Reading the interface of a minibinder for a DUF2313 protein

The starting design was a 75-residue minibinder with two helices, the first of which lay against the target, a DUF2313 domain-containing protein from Cytophagales. All structures and outcomes here were predicted by computer, and none was measured.

Target: MNNSTEGVTLSSAFVKDIIDLYEGKDSYQRELKRMANGLDLSSAMKFVPMETYNSMCNWIESQIGQANTRRLGRKIGATAYSGMLANGLITSDASPKEMMEGLAKVASMMIKDPEGRGWEILETAPKHIIMRRTQTFNSTLQFGLIDELIRKTKAVSPKVEYVKSVADGDEFDEYKISWF

Starting design: MTEKEKEKLKQELKRMLVILRFELGRTQREMKKIKDDDDDDDEDNKKKYIKALKKLIKELKEAMEMIKKLLKALQ

Predicted structure:
């Protein structure tokens, strides 16, 4: 049993958004709807199992590959940016540090984790930030999400790279975000 | 109500407010997308959809205001 998602729920909007992105691509949308069968997607206020969302994202990556999954993550990041701005969690001139703090805050509100897992800022320096994700999520999608968010700051030529990866046997994914 | 119960309620109301504001933004962007669509194959359906989106925006704003009032009352 995957303990990192036990008891973890998230806003149904995450599941609905993924399904809606595949409108017009019937075979993909049909499979995603099958995975979400029985879930209440009628309102973003409804919380659904994180395990279902992660399974859907992992399946998508198995079908479209890492590069396209990172692009999907950037689309999700753009939505997150707009929501963080509207909620006053960031401003339009947010620094890289302020952007990542906003990400950690909004994720903690959209995901209910009884163990309080989420985003942790491990290190802040003038030209980089190291982020750890302690909540299970599709790693490639998270890469793209962070990539989009740092690009919304004034950081020059930003780069995202793994420092640690669960796929490589590490306990948690850790991302280094750097810029000039 | 205990202080623990009061604090849990506040947290849930704040969560609801964040979610509703995300939905409001999504709805506003959808309405802008429809209005900017130069492919007007069915003007009547476009107008009906915009009207439905406007109604949803109003309902979302009303829900958000109610939650804000509840949060203020719990201070």
């Amino acid at each position: 049993m995957n303990n990192s998602t036990e008891g973890v729920t998230l806003s149904s909007a995450f599941v609905k958004d993924i399904i809606d992105l595949y409108e017009g691509k019937d075979s993909y949308q049909r499979e995603l709807k099958r995975m979400a069968n029985g879930l209440d997607l009628s309102s973003a206020m409804k919380f659904v199992p994180m395990e279902t969302y992660n399974s859907m994202c992992n399946w998508i990556e198995s079908q479209i590959g890492q590069a396209n999954t990172r692009r999907l993550g950037r689309k999700i990041g753009a939505t997150a940016y707009s929501g963080m701005l509207a909620n006053g969690l960031i401003t339009s001139d947010a620094s890289p540090k302020e952007m990542m703090e906003g990400l950690a805050k909004v994720a903690s509100m959209m995901i209910k984790d009884p163990e309080g897992r989420g985003w942790e800022i491990l290190e802040t320096a003038p030209k980089h930030i190291i982020m750890r994700r302690t909540q299970t999520f599709n790693s490639t999608l998270q890469f793209g999400l962070i990539d989009e968010l740092i690009r919304k700051t004034k950081a020059v030529s930003p780069k995202v790279e793994y420092v640690k990866s669960v796929a490589d046997g590490d306990e948690f994914d850790e991302y280094k975000i750097s810029w000039f | 109500m205990t202080e623990k119960e009061k604090e849990k309620l506040k947290q849930e109301l704040k969560r609801m407010l964040v979610i509703l504001r995300f939905e409001l933004g999504r709805t506003q962007r959808e309405m802008k997308k429809i209005k900017d669509d130069d492919d007007d194959d069915d003007e009547d359906n476009k107008k009906k959809y915009i009207k439905a989106l406007k109604k949803l925006i109003k309902e979302l704003k009303e829900a958000m205001e109610m939650i804000k009032k509840l949060l203020k009352a719990l201070q």

In the middle of that helix, binder Ile19 and Phe22 rested on largely nonpolar target surface. Around them, binder Arg15 hydrogen-bonded to target backbone, while Glu12 and Arg26 formed salt bridges with target Lys112 and Asp17, respectively. Each trial altered the best design so far, called the incumbent.

1. The change p.Leu70Gln replaced a second-helix leucine that had no steady target contact. The binder with this change was predicted to match the incumbent, which stayed. The glutamine also made no lasting contact, so the interface presumably went undisturbed.

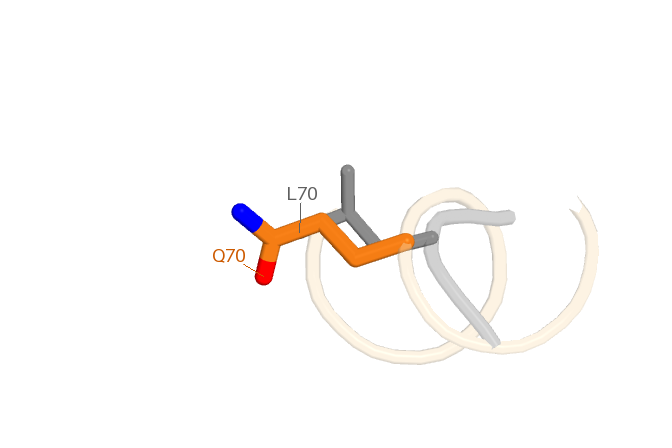
The p.Leu70Gln site, with no target residue near enough to draw; close-ups show old side chains in gray, new ones in orange and target residues in blue. Throughout, dashed lines are the polar contacts of just the one model drawn; the text counts only contacts that most of the models share.

2. The change p.Gly25Met added a side chain where the binder had no steady contact. This variant was modelled as a stronger binder and became the incumbent. Met25 lay against target Ser82 and Gly83, probably covering surface that glycine could not reach; methionine also suits a helix better.

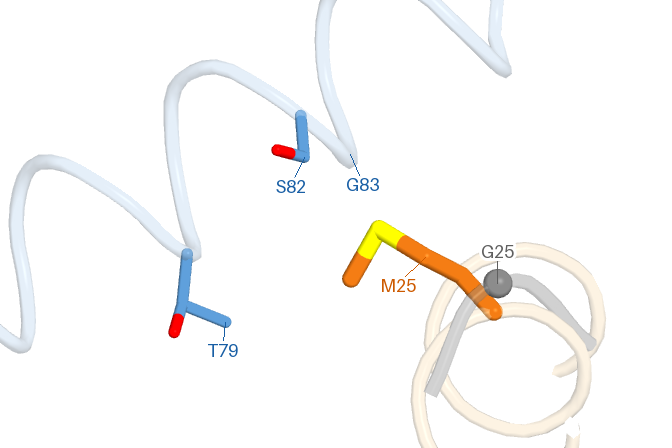
The change p.Gly25Met beside target Thr79, Ser82 and Gly83.

3. Three changes came together: p.Arg15Glu, p.Phe22Glu and p.Arg29Gln. Arg15 had hydrogen-bonded to the backbone of target Ser108 and Met109, Phe22 had touched target Ala80, Gly83 and Val106, and Arg29 had grazed target Thr79. Bearing these substitutions, the binder was predicted to bind far less strongly and was dropped. No reliable pose emerged. Lost hydrogen bonds and a charge on nonpolar surface were both plausible causes.

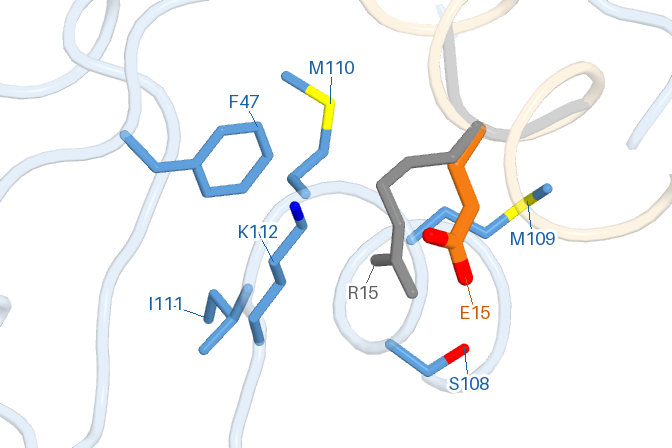
The change p.Arg15Glu, laid onto the earlier pose, near target Phe47 and Ser108 through Lys112.

4. Next came p.Ile19Phe and p.Arg26Ile. Ile19 had nestled among target Ala44, Met45, Phe47 and Met110, and Arg26 had paired with target Asp17. Against the target, the variant performed far worse in prediction and was discarded. It could not be placed confidently. A ring may have crowded position 19, though the two changes were not separated.

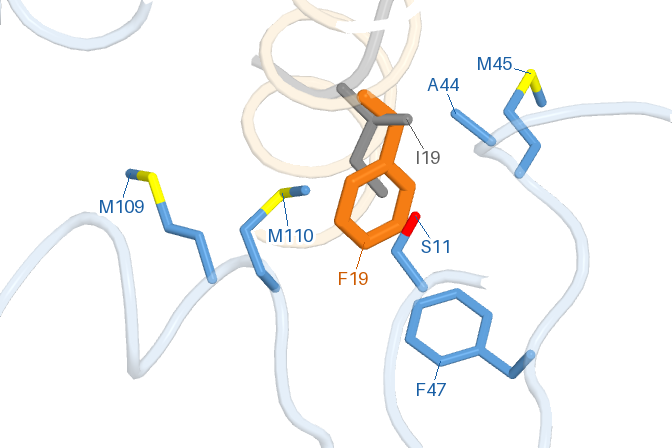
The change p.Ile19Phe among target Ala44, Met45, Phe47 and Met110.

5. This trial combined p.Met16Gln, p.Ile19Val and p.Phe22Trp. Met16 had touched target Met45, Ile19 the patch around it, and Phe22 target Ala80, Gly83 and Val106. The variant was expected to bind more strongly and became the incumbent. Gln16 and Val19 kept their predecessors' partners, while Trp22 additionally reached target Phe14, Thr79 and Met110. Binder Arg15 gained a hydrogen bond to the backbone of target Ile111. The larger ring plausibly filled its site better, but no change could take sole credit.

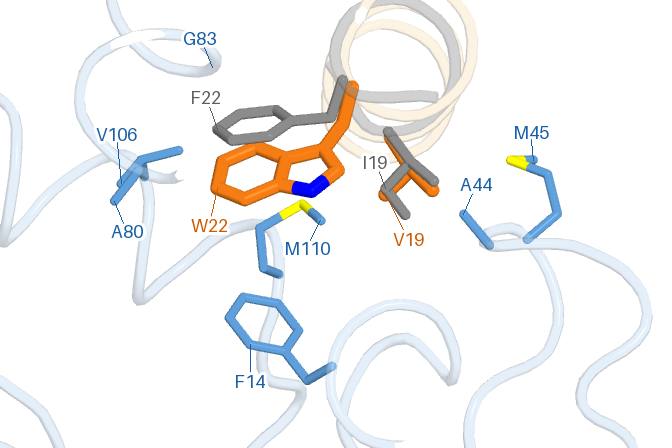
The changes p.Phe22Trp and p.Ile19Val with target Phe14, Ala44, Met45, Ala80, Gly83, Val106 and Met110.

6. The changes p.Gln16Leu and p.Leu20Lys altered two residues resting on target Met45. The binder with both was predicted to underperform the incumbent and was set aside. Lys20 still touched Met45, but Leu16 only brushed it, and hydrogen bonds to target Asn87 and Thr79 disappeared. Poorer coverage of the nonpolar methionine may have contributed.

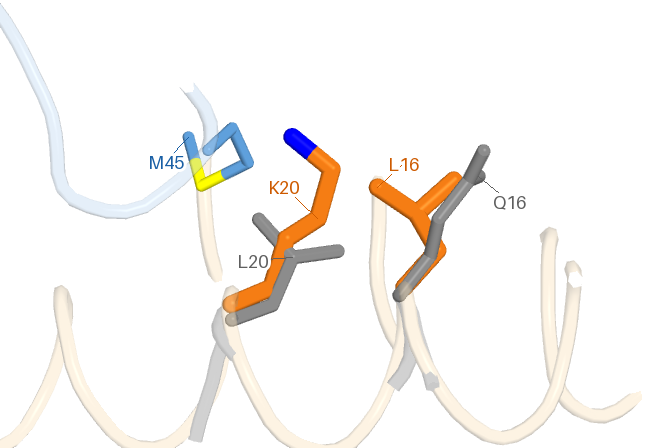
The changes p.Leu20Lys and p.Gln16Leu beside target Met45.

7. This trial made p.Gln16Gly, p.Val19Arg and p.Glu23Lys. Gln16 had touched target Met45, Val19 had occupied the nonpolar patch, and Glu23 had hydrogen-bonded to the backbone of target Ala44. The variant was modelled as a far weaker binder and was dropped. Its pose was uncertain. Burying arginine, reversing a charge or loosening the helix with glycine could each have hurt.

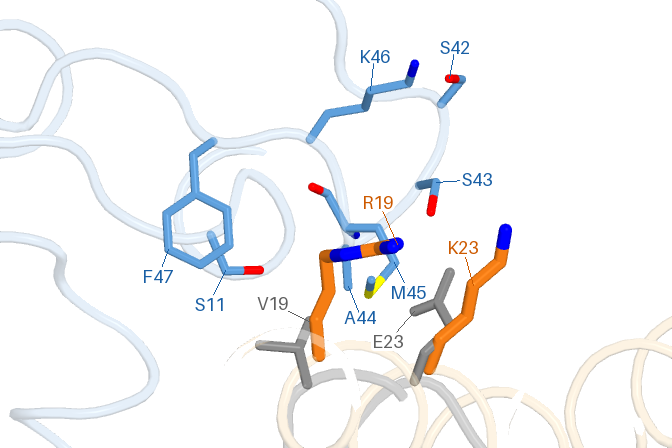
The changes p.Val19Arg and p.Glu23Lys, laid onto the earlier pose, near target Ser42 through Phe47.

8. The lone change p.Trp22Gln replaced the ring that spanned target Phe14, Thr79, Ala80, Gly83, Val106 and Met110. Bearing it, the binder was predicted to bind far less strongly, and the incumbent stood. No dependable pose was found, suggesting that a smaller, polar side chain could not anchor the helix there.

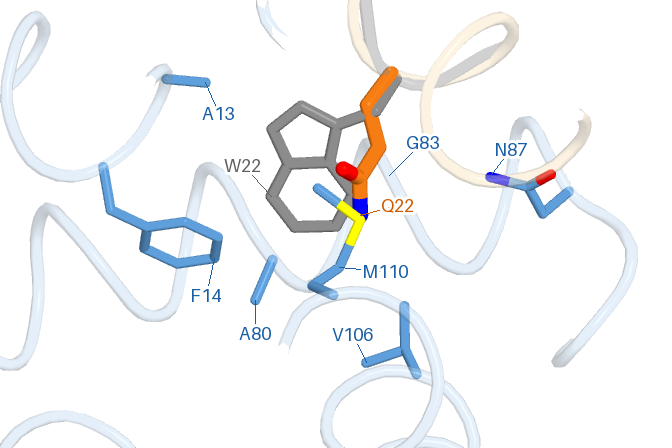
The change p.Trp22Gln, laid onto the earlier pose, near target Phe14, Ala80, Gly83, Val106 and Met110.

9. The changes were p.Glu12Lys, p.Leu20Ala and p.Arg21Asp. Glu12 had paired with target Lys112, Leu20 had touched target Met45, and Arg21 target Ala86 and Asn87. The variant performed worse in prediction and was not kept. The salt bridge vanished, Ala20 scarcely reached Met45, and Asp21 retained only Asn87. These losses at the rim may have added up.

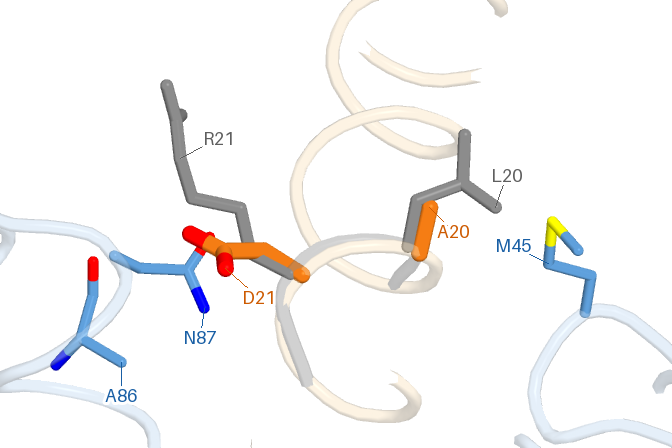
The changes p.Arg21Asp and p.Leu20Ala with target Met45, Ala86 and Asn87.

10. The change p.Leu20Ile swapped the leucine on target Met45 for its isomer. The variant was expected to bind about as strongly, so the incumbent stayed. Ile20 kept that contact amid small gains and losses nearby; similar nonpolar bulk apparently sufficed.

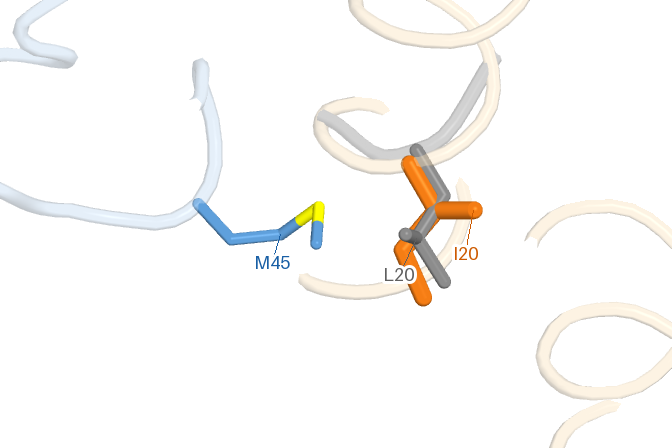
The change p.Leu20Ile beside target Met45.

11. Next were p.Arg26Phe and p.Arg29Lys. Arg26 had touched target Ala13 and paired with Asp17, while Arg29 had hydrogen-bonded to target Thr79. The binder with these changes was predicted to underperform the incumbent and was dropped. Phe26 lay against Thr79, and Lys29 only grazed target Ser82. Both original polar links were gone, but the cost could not be assigned to either change.

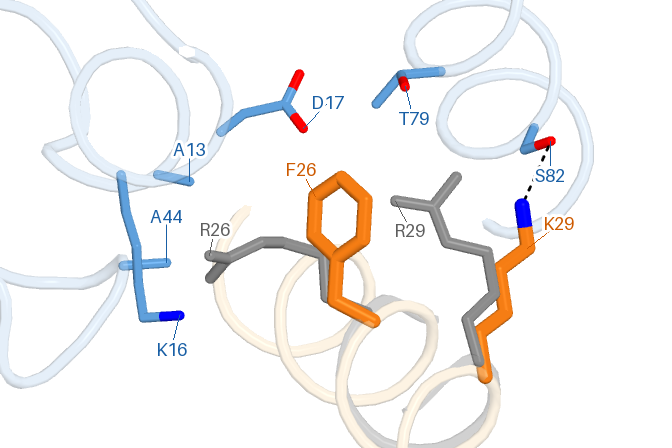
The changes p.Arg26Phe and p.Arg29Lys near target Ala13, Asp17, Thr79 and Ser82.

12. The change p.Trp22Leu put an aliphatic side chain in place of the ring stretching from target Phe14 to Val106. This variant was modelled as a far weaker binder and was discarded. Leu22 reached only target Gly83 and Met110, and hydrogen bonds to target Ile111, Asn87 and Thr79 were lost. Evidently the site needed a broad surface as well as hydrophobicity.

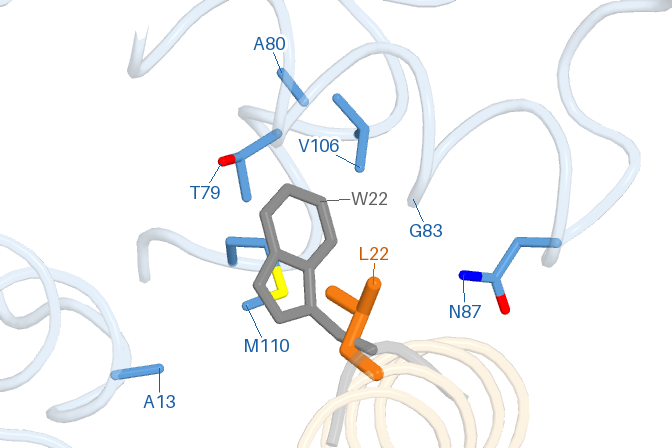
The change p.Trp22Leu near target Thr79, Ala80, Gly83, Val106 and Met110.

13. The changes p.Glu43Lys and p.Leu56Lys affected second-helix residues without steady target contacts. Bearing both, the binder had essentially unchanged predicted strength, and the incumbent remained. Neither lysine engaged the target, which probably explained the indifference.

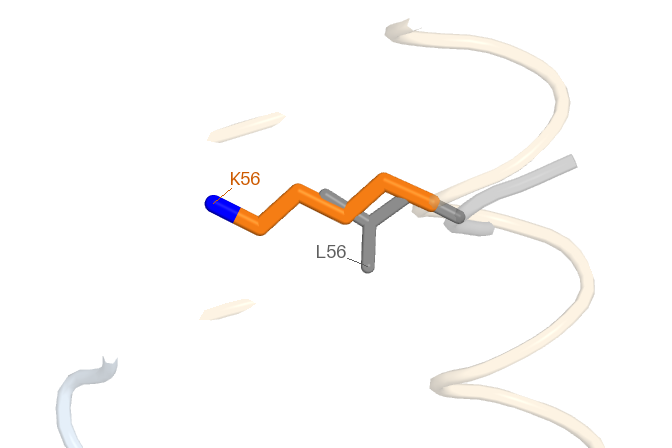
The p.Leu56Lys site, with no target residue near enough to draw.

14. The change p.Arg15Asp replaced the arginine that hydrogen-bonded to the backbone of target Ser108, Met109 and Ile111, close to the positive Lys112. The variant performed far worse in prediction and was dropped. Asp15 merely touched Met109. Short and unable to donate hydrogen bonds to backbone carbonyls, aspartate apparently lost more than it gained by removing the like-charge pairing.

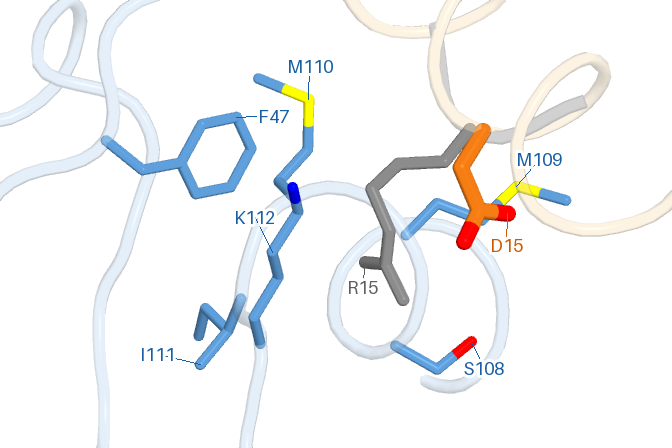
The change p.Arg15Asp near target Phe47 and Ser108 through Lys112.

15. This trial joined p.Arg26Thr with p.Leu56Lys. Arg26 had contacted target Ala13 and Asp17; Leu56 had no steady partner. The variant was expected to bind more strongly and became the incumbent. Thr26 grazed target Thr79, Lys56 grazed target Ser42, and binder Glu23 gained contact with target Ser43. These light contacts did not clearly explain the gain, but the Asp17 salt bridge proved dispensable. Trial 13 hinted that the threonine mattered more, without isolating it.

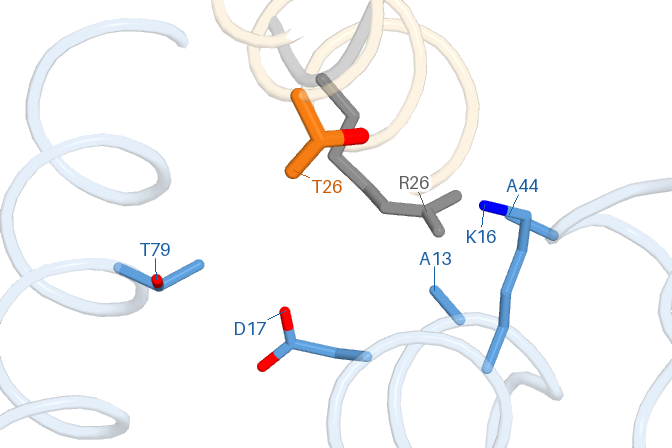
The change p.Arg26Thr near target Ala13, Asp17 and Thr79.

16. The changes were p.Leu20Val, p.Trp22Ile and p.Arg29Thr. Leu20 had touched target Met45, Trp22 had filled its broad site, and Arg29 had brushed target Thr79. The binder with all three was predicted to fall far below the incumbent and was dropped. Val20 kept Met45, Ile22 touched only target Met110, and Thr29 had no steady contact. Given trials 8 and 12, losing the ring was the likeliest cause.

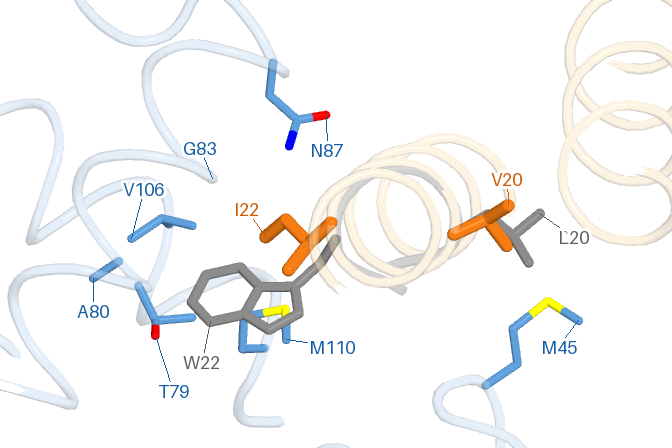
The changes p.Trp22Ile and p.Leu20Val with target Met45, Ala80, Gly83, Val106 and Met110.

The best design overall came from trial 15 and carried p.Met16Gln, p.Ile19Val, p.Phe22Trp, p.Gly25Met, p.Arg26Thr and p.Leu56Lys. It was predicted to bind far better than the start, with a confidently modelled interface.

Final design: MTEKEKEKLKQELKRQLVVLRWELMTTQREMKKIKDDDDDDDEDNKKKYIKALKKKIKELKEAMEMIKKLLKALQ

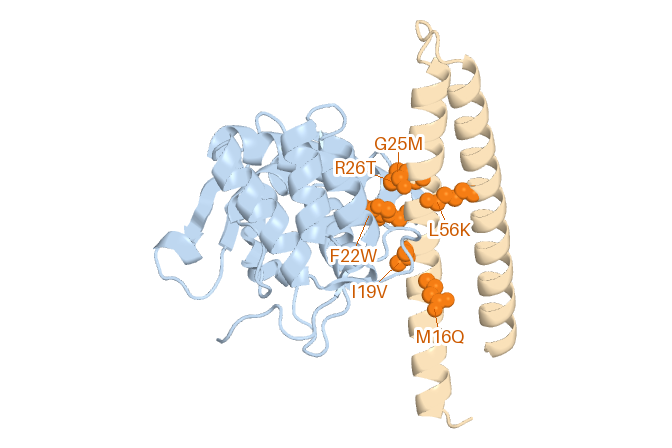
The final complex, with the target in pale blue, the binder in pale orange and side chains differing from the start as orange spheres.

For this target, the predictions favored two main anchors: a large aromatic at binder position 22, with tryptophan in the best design, and arginine at 15 to bond with the backbone of target Ser108, Met109 and Ile111. Support came from a compact nonpolar residue at 19, leucine or isoleucine at 20 over target Met45, and methionine at 25 against target Ser82. Gln16, Val18, Arg21 and the glutamates at 12 and 23 completed the binder's face, though none was tested alone. Position 26 needed no salt bridge, and the second-helix sites tried were tolerant. The predictions argued against smaller or polar residues at 22, acids at 15 and, less certainly, bulk or charge at 19.